# Side-chain swaps in a minibinder against a Glycomyces terrestris ADP ribosyltransferase domain-containing protein

The site on this ADP ribosyltransferase domain-containing protein from Glycomyces terrestris posed a mixed chemical problem. Its strands, helices and loops placed nonpolar side chains among charged and polar ones, so a 66-residue minibinder had to cover greasy surface without stranding groups that would otherwise bond to water.

Target sequence: MSPMVTTAARPGGGSGGGGSGENADDWPGGGRYDRDDPGGRGGAPSSTAEAQANAEAKVDALAVGGAGADGGAGETASSPTRPRLTEEDKRALHYYSTTEGADKLNRFLRGVDRYDEAGARSVQAKADTVSVALSHLPKHPGETYRGADFSKLPHVLDQYQPGKVVTEAAFTSTSTDPKIADSFQYDGDTLFIITGENGSDISKYSDYPESEVLYDKGTDFLVEDRYTDPKTGQTVITMTEVS

Starting binder: RFEELREKLKALGAKFSKEKNINVTLDFEVDDNGNFFISPKTDADISEEDTKEILSAGAKVLRATR

In silico complex, binder last:
């Protein structure tokens, strides 16, 4: 049996800043008091009918972005150049940066919130628009941090074991600032330390200065190590993007 | 729904078993959040580098099969 365990790293940052948790309110999936979601992304199903009604109303409001002809998004020719961001790209990134936007898209992607066929196509189209916008951004390689609350989803947390690759159905929100990640743990006390190549810094499109690095939906991560930090009691999970 | 994925992962396990002279298969689980967890199943000691290579290939199969 080959050991998949890497040398355990202590969690970064670990600020004693206490009440600064509110800085994390703009942390996607960390919305206020949504503790049933790993990182605020809705782990347990709620009301299907309620979710469908809400999704339809909100998708129409966002999908109407008459994006200017700022650039030929998706056109690539002889050389690899980064496409210009369209106004639609910027609106999609801003929408994701809100608590409501992140929760809605990620709960849908996880299958927690379900929609009729028309609603599902509409929410999927918004998620795909965020993915396209991410593809137009430069990549931010390196180590980032993600706080999560699995207090009501222990069986999901138990799946994150060294030697497994997880394909995350939702977008993965991280921060370069470990203090921001710590503030998203609420009752669950889970910290992900993520090293990757293809996350994108979306902080310029957010109303909040959270140093957010966003990984696209469907990103694969190898779980390298898992331990309990003896000083903080946090469950620390280290992962590396697998491209 | 997952039959194509199982067949492709089985073929991938067989390919790596032959290339690395080991007995490895790739297993997967799906959780309640729709996340896929792929792990190797083997009786052999596999280096960290080989494990990462095998699992990276498995993740690529998963993306292609969606």
């Amino acid at each position: 049996m080959s050991p998949m365990v890497t040398t355990a790293a202590r969690p970064g940052g670990g600020s004693g800043g206490g009440g600064s948790g509110e800085n994390a309110d703009d942390w996607p999936g960390g919305g206020r008091y949504d503790r049933d979601d790993p990182g605020g992304r809705g782990g347990a199903p709620s009301s299907t009918a309620e979710a469908q009604a809400n999704a339809e109303a909100k998708v129409d409001a966002l999908a109407v972005g008459g994006a200017g002809a700022d650039g030929g998004a998706g056109e690539t020719a002889s050389s690899p150049t980064r496409p210009r961001l369209t106004e639609e790209d910027k609106r999609a990134l801003h929408y994701y940066s809100t608590t409501e936007g992140a929760d809605k898209l990620n709960r849908f992607l996880r299958g927690v919130d379900r929609y009729d066929e028309a609603g599902a196509r509409s929410v999927q189209a918004k998620a795909d628009t965020v993915s396209v916008a991410l593809s137009h951004l430069p990549k931010h390689p390196g180590e980032t941090y993600r706080g999560a609350d699995f207090s009501k989803l222990p069986h999901v947390l138990d799946q994150y074991q060294p030697g497994k690759v997880v394909t995350e159905a939702a977008f993965t929100s991280t921060s370069t600032d470990p203090k921001i990640a710590d503030s998203f743990q609420y009752d669950g006390d889970t910290l992900f330390i993520i090293t990757g190549e293809n996350g994108s810094d979306i902080s310029k499109y957010s109303d909040y200065p959270e140093s957010e690095v966003l990984y696209d939906k469907g990103t694969d991560f190898l779980v390298e190590d898992r331990y309990t930090d003896p000083k903080t009691g946090q469950t620390v999970i280290t992962m590396t993007e697998v491209s | 729904r997952f039959e194509e994925l199982r067949e492709k992962l089985k073929a991938l396990g067989a390919k790596f078993s032959k290339e690395k002279n080991i007995n490895v298969t790739l297993d997967f689980e799906v959780d309640d959040n729709g996340n896929f967890f792929i792990s190797p199943k083997t009786d052999a000691d596999i280096s960290e580098e080989d494990t990462k290579e095998i699992l990276s290939a498995g993740a690529k199969v998963l993306r292609a099969t969606r």

Nothing was measured in a laboratory: the structures were computed, and each effect was judged from the predicted interface. The starting binder had no reliably predicted placement on the target. Every variant carried two binder swaps and was compared with the baseline, the best design up to that point.

## Asp32Glu and Phe36Ile

Asp32Glu, in a loop, and Phe36Ile, in the second strand, left predicted binding essentially unchanged. Neither design settled convincingly on the target, so there were no contacts to interpret. The starting binder remained the baseline.

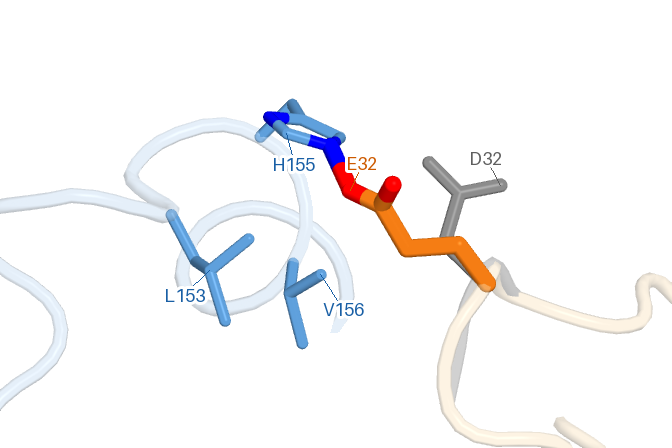
Asp32Glu near target Leu153, His155 and Val156, with the old side chain gray, the new one orange and target residues blue. Throughout, dashed lines are the polar contacts of just the one model drawn; the text follows the consensus of the predictions, so the two can differ.

## Asp31Ala and Asp32Glu

With Asp31Ala and Asp32Glu, the modelled interaction became much stronger, and the variant became the baseline. A credible pose emerged, with Ala31 in the first strand resting against target Val156 and Glu32 grazing target Arg110, Leu153 and Val156. Removing a charge beside a valine plausibly helped, especially as Glu32 had not sufficed alongside Ile36, but neither swap was isolated.

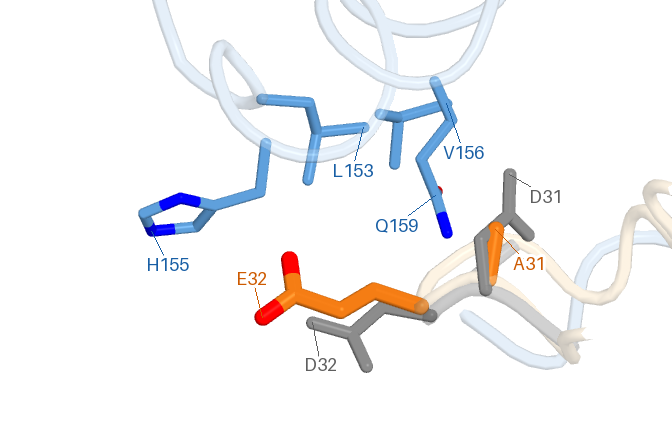
Asp31Ala and Asp32Glu near target Leu153, His155, Val156 and Gln159.

## Glu29Arg and Arg63Leu

Glu29Arg with Arg63Leu gave a far poorer predicted binder, which was discarded. Glu29 had hydrogen-bonded to target Gln159 and formed a salt bridge with target Lys164. Arg63, in the second helix, had paired with target Asp220 and bonded to the backbone of target Val242. Reversing one charge and deleting the other probably explained why no dependable pose remained.

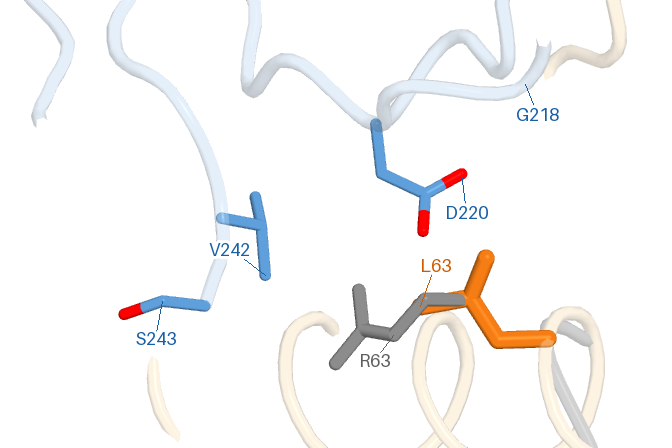
Arg63Leu, laid onto the earlier design's pose, near target Gly218, Asp220, Val242 and Ser243.

## Glu29Asp and Leu62Val

Glu29Asp and Leu62Val made little difference to predicted binding, and the baseline was kept. Asp29 lost the salt bridge to target Lys164 and only brushed target Gln159, while Val62 drew back from target Thr167. The tolerance of both shorter side chains suggested that the original contacts contributed little.

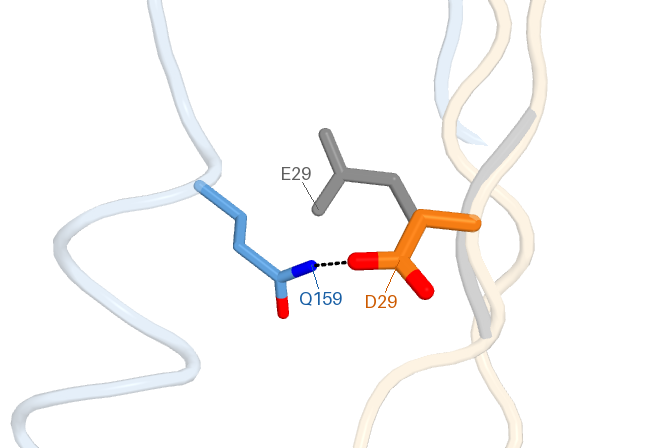
Glu29Asp near target Gln159, with the old binder laid onto the new pose.

## Glu19Lys and Ser56Val

Glu19Lys and Ser56Val improved predicted binding, and both were carried forward. Position 19, in the first helix, made no lasting target contact in either form. In the second helix, Ser56 had skimmed target Val242 and Ser243, whereas Val56 packed against Val242. This nonpolar pairing was the likelier cause, although unproven. The gain came despite Arg63 losing its packing on target Asp220 and Arg66 its contacts with target Gly218.

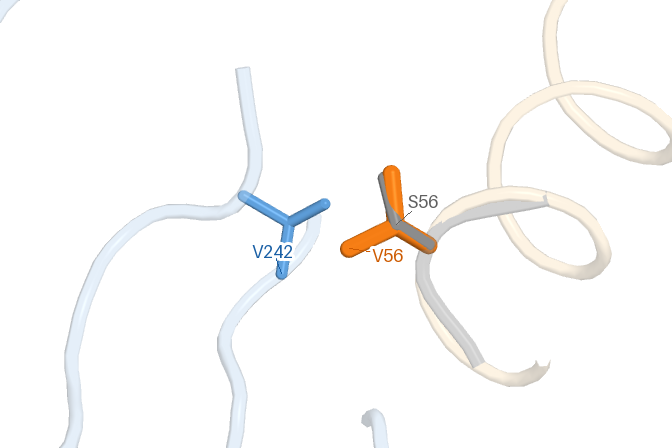
Ser56Val near target Val242, with the old binder laid onto the new pose.

## Arg1Tyr and Arg63Gln

The modelled interaction weakened with Arg1Tyr and Arg63Gln, so neither was retained. Position 1 had no stable target contact before or after. Gln63 replaced the salt bridge to target Asp220 with a hydrogen bond, suggesting that a neutral donor was an incomplete substitute for a positive charge.

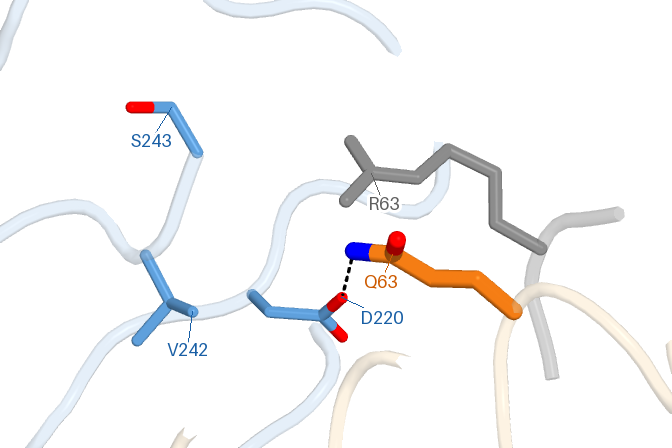
Arg63Gln near target Asp220, Val242 and Ser243.

## Phe36Ile and Leu62Asn

Phe36Ile with Leu62Asn produced a much better predicted binder and a new baseline. Position 36 kept its backbone hydrogen bond to target Thr167, while Asn62 hydrogen-bonded to that threonine where leucine had only packed. Binder Leu55 also gained contact with target Gly163, and Arg66 recovered its bond to the backbone of target Gly218. An amide suits a hydroxyl-bearing neighbour and isoleucine favors strands, so either swap could have contributed.

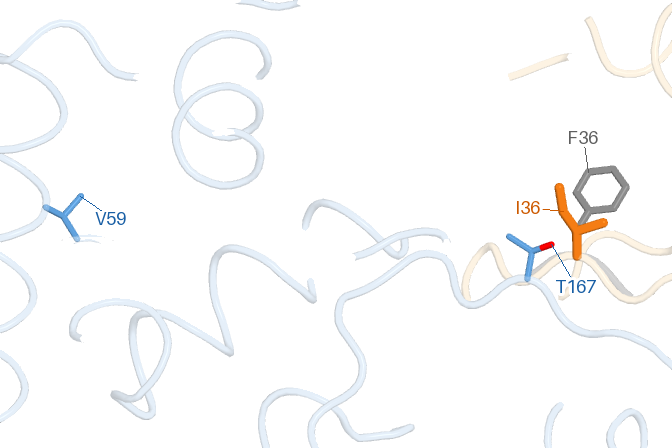
Phe36Ile near target Val59 and Thr167.

## Ile36Leu and Phe37Asn

Predicted binding fell sharply with Ile36Leu and Phe37Asn, and the baseline stood. Leu36 preserved the backbone bond to target Thr167. Phe37, however, had lain across target Gln159, Tyr160, Lys164 and Val166, whereas Asn37 packed and hydrogen-bonded only with Gln159. The pose shifted and Ala31 left target Val156. A small amide probably could not replace the ring's broad coverage.

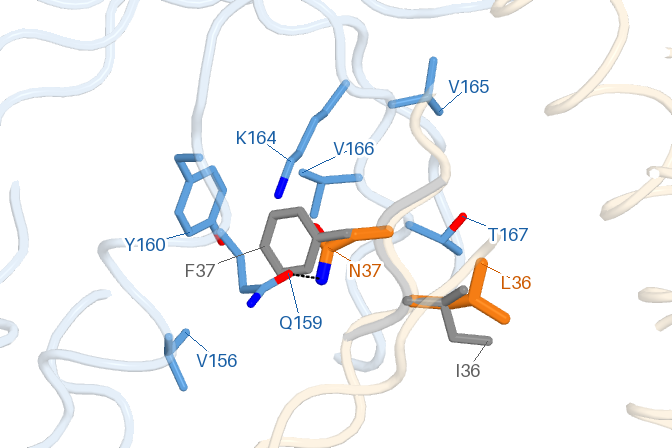
Phe37Asn and Ile36Leu near target Val156, Gln159, Tyr160, Lys164, Val165, Val166 and Thr167.

## Asn33Ile and Ile38Met

Asn33Ile and Ile38Met greatly weakened the modelled interaction and were dropped. Asn33, in the loop between the strands, had touched target Val156, and Ile38 had bonded backbone to backbone with target Val165. The variant could not be placed with confidence. Losing a turn-friendly asparagine or a strand-favoring isoleucine might have disturbed the hairpin, but the contacts did not establish this.

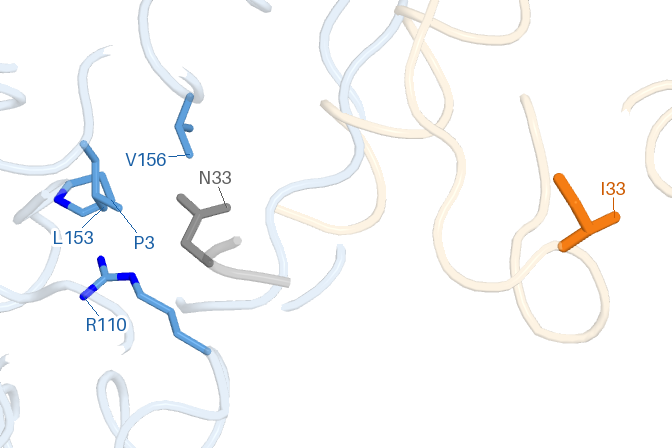
Asn33Ile, laid onto the earlier design's pose, near target Pro3, Arg110, Leu153 and Val156.

## Ala31Asp and Glu32Asp

Ala31Asp and Glu32Asp, which restored the starting residues, reduced predicted binding substantially and were not kept. Asp31 still lay against target Val156, presumably a poor neighbour for a carboxylate. Asp32 exchanged packing on target Leu153 for packing and a hydrogen bond with target His155. Binder Asn33 also lost contact with target Val156, and Asn35 its bond to target Glu168.

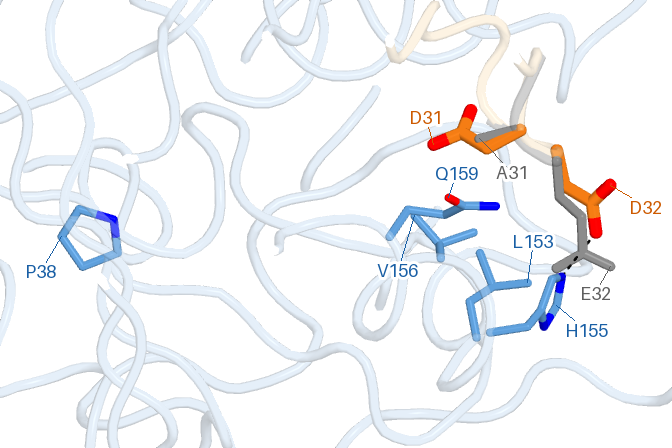
Glu32Asp and Ala31Asp near target Pro38, Leu153, His155, Val156 and Gln159.

## Ile38Val and Arg63Ala

The Ile38Val and Arg63Ala variant was a much poorer predicted binder and was set aside. Val38 maintained the backbone bond to target Val165, but Ala63 could form neither the salt bridge to target Asp220 nor the bond to the target Val242 backbone. Leu55 also came away from target Lys164. The missing arginine seemed the likelier cause.

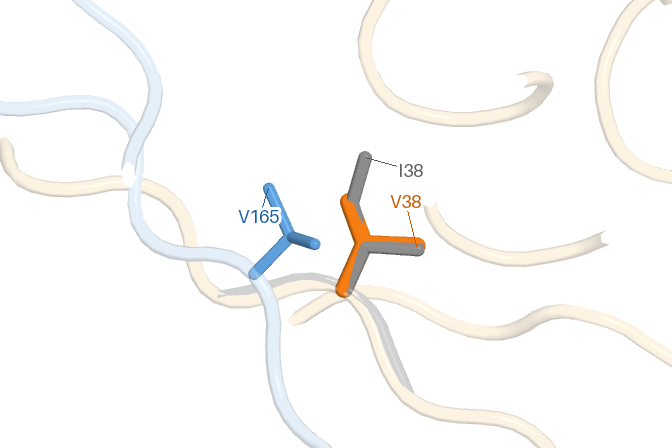
Ile38Val near target Val165, with the old binder laid onto the new pose.

## Glu32Ala and Phe37His

Glu32Ala with Phe37His cut predicted binding severely, leaving the baseline in place. Glu32 had rested on target Leu153 and Phe37 on the patch around target Tyr160 and Val166, but the variant had no trustworthy pose. Histidine's smaller, more polar ring may have suited that patch badly, although the shortened residue 32 could also have mattered.

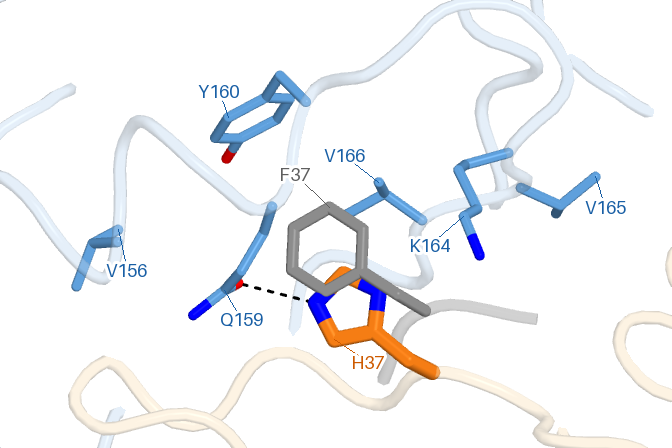
Phe37His near target Val156, Gln159, Tyr160, Lys164, Val165 and Val166.

## Lys20Phe and Ala44Lys

Lys20Phe and Ala44Lys strengthened the modelled interaction, and this variant became the baseline. Neither position 20, in the first helix, nor position 44, in a loop, consistently touched the target before or after. Binder Ile38 and Ala59 newly packed against target Val165, hinting at an indirect effect that the contacts could not explain.

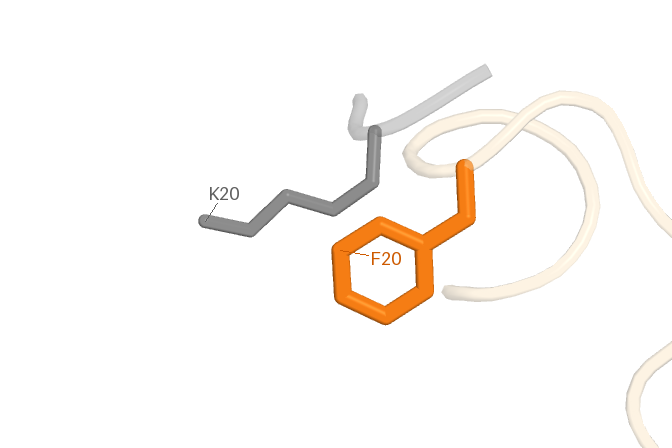
Lys20Phe, with no target residue close enough to be drawn.

## Glu32Ile and Ile36Thr

With Glu32Ile and Ile36Thr, predicted binding was greatly reduced, and both were rejected. Ile32 packed on target Ser47 and Leu153, replacing the glutamate's glancing contacts, and Thr36 kept the backbone bond to target Thr167. The pose moved, however, separating Ile38 and Ala59 from target Val165 and Leu55 from target Leu222. New packing at the loop apparently did not compensate.

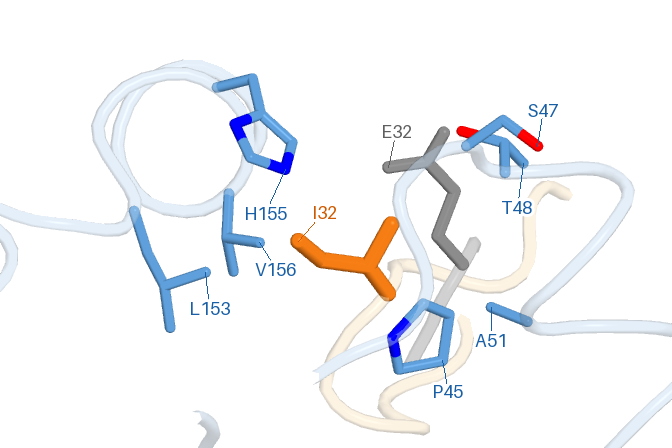
Glu32Ile near target Pro45, Ser47, Thr48, Ala51, Leu153, His155 and Val156.

## Lys60Glu and Arg63Thr

Lys60Glu and Arg63Thr made the modelled interaction far weaker and were not adopted. Position 60 lost a faint contact with target Ser243, and Thr63 scarcely reached target Asp220, forfeiting the salt bridge and the bond to the target Val242 backbone. The binder shifted, and Ile38 and Leu55 lost packing. Making this helix more negative near an aspartate was probably unfavorable.

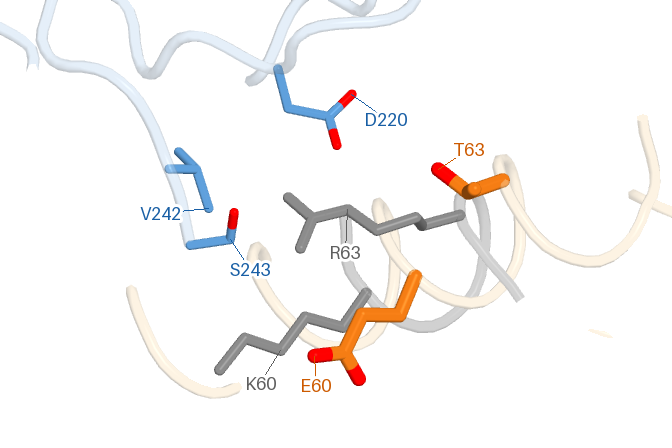
Arg63Thr and Lys60Glu near target Asp220, Val242 and Ser243.

## Glu48Met and Ala59Arg

Glu48Met with Ala59Arg yielded a considerably poorer predicted binder, so the baseline held. Met48 removed a like-charge approach to target Glu224, and Arg59 gained a salt bridge to target Asp220 and a bond to the target Ser243 backbone. Although Glu32 also gained packing on target Leu153, positions 38 and 59 left target Val165, and Leu55 left target Lys164 and Leu222. Arginine was plausibly too bulky for the space alanine had filled.

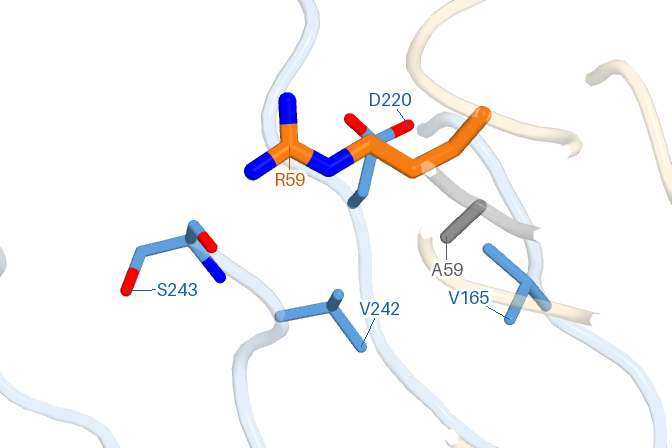
Ala59Arg near target Val165, Asp220, Val242 and Ser243.

## Glu32Leu and Phe37Ile

Glu32Leu and Phe37Ile reduced predicted binding and were not carried forward. Leu32 only grazed target Arg110. Ile37 still packed on target Gln159 and Lys164 but no longer on Tyr160 or Val166. Hydrogen bonds to those target glutamine and tyrosine residues were rearranged or lost, and Ile38 lost packing on target Val165. Hydrophobicity alone did not appear to replace the phenyl ring's reach.

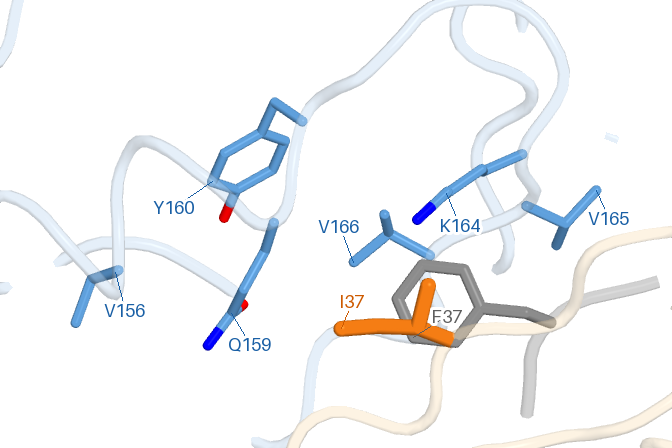
Phe37Ile near target Val156, Gln159, Tyr160, Lys164, Val165 and Val166.

## The overall best design

The best design was the Lys20Phe and Ala44Lys variant, which also carried Glu19Lys, Asp31Ala, Asp32Glu, Phe36Ile, Ser56Val and Leu62Asn. It was a far better predicted binder than the start, with a confidently modelled interface.

Final binder: RFEELREKLKALGAKFSKKFNINVTLDFEVAENGNIFISPKTDKDISEEDTKEILVAGAKVNRATR

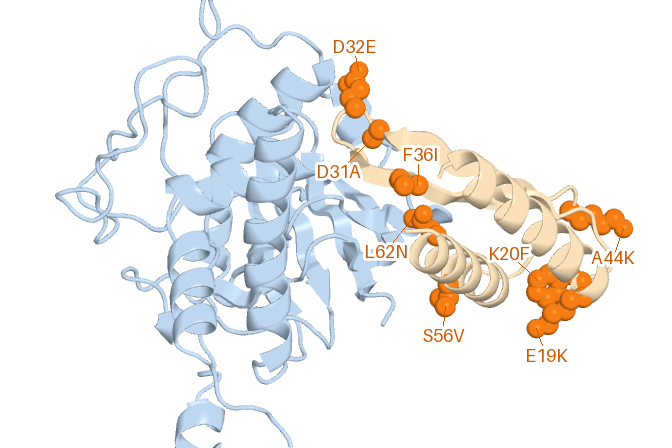
The final complex, with the target pale blue, the binder pale orange and side chains that differ from the start as orange spheres.

## What the predictions favored at this site

The predictions favored a binder strand paired along the target's own, with Ile36 and Ile38 bonding through their backbones to target Thr167 and Val165. Between them, a large nonpolar ring, Phe37, covered target Gln159, Tyr160, Lys164 and Val166. Polar Asn35 bonded to target Tyr160, Glu168 and Ala169, and the preceding turn fared best with Ala31, Glu32 and Asn33.

On the second helix, they favored nonpolar Leu55 against target Val165 and Leu222, Val56 against target Val242, and a small Ala59 over target Val165. Polar partners surrounded this packing: Asn62 for target Thr167, Lys52 for target Glu224, and a long, positive Arg63 for target Asp220 and the Val242 backbone.

Because swaps came in pairs, individual credit remained an inference. The predictions argued most consistently against replacing Phe37 or Arg63. They also disfavored aspartates at both 31 and 32, bulk at 59, and new contacts gained at the expense of packing around target Val165.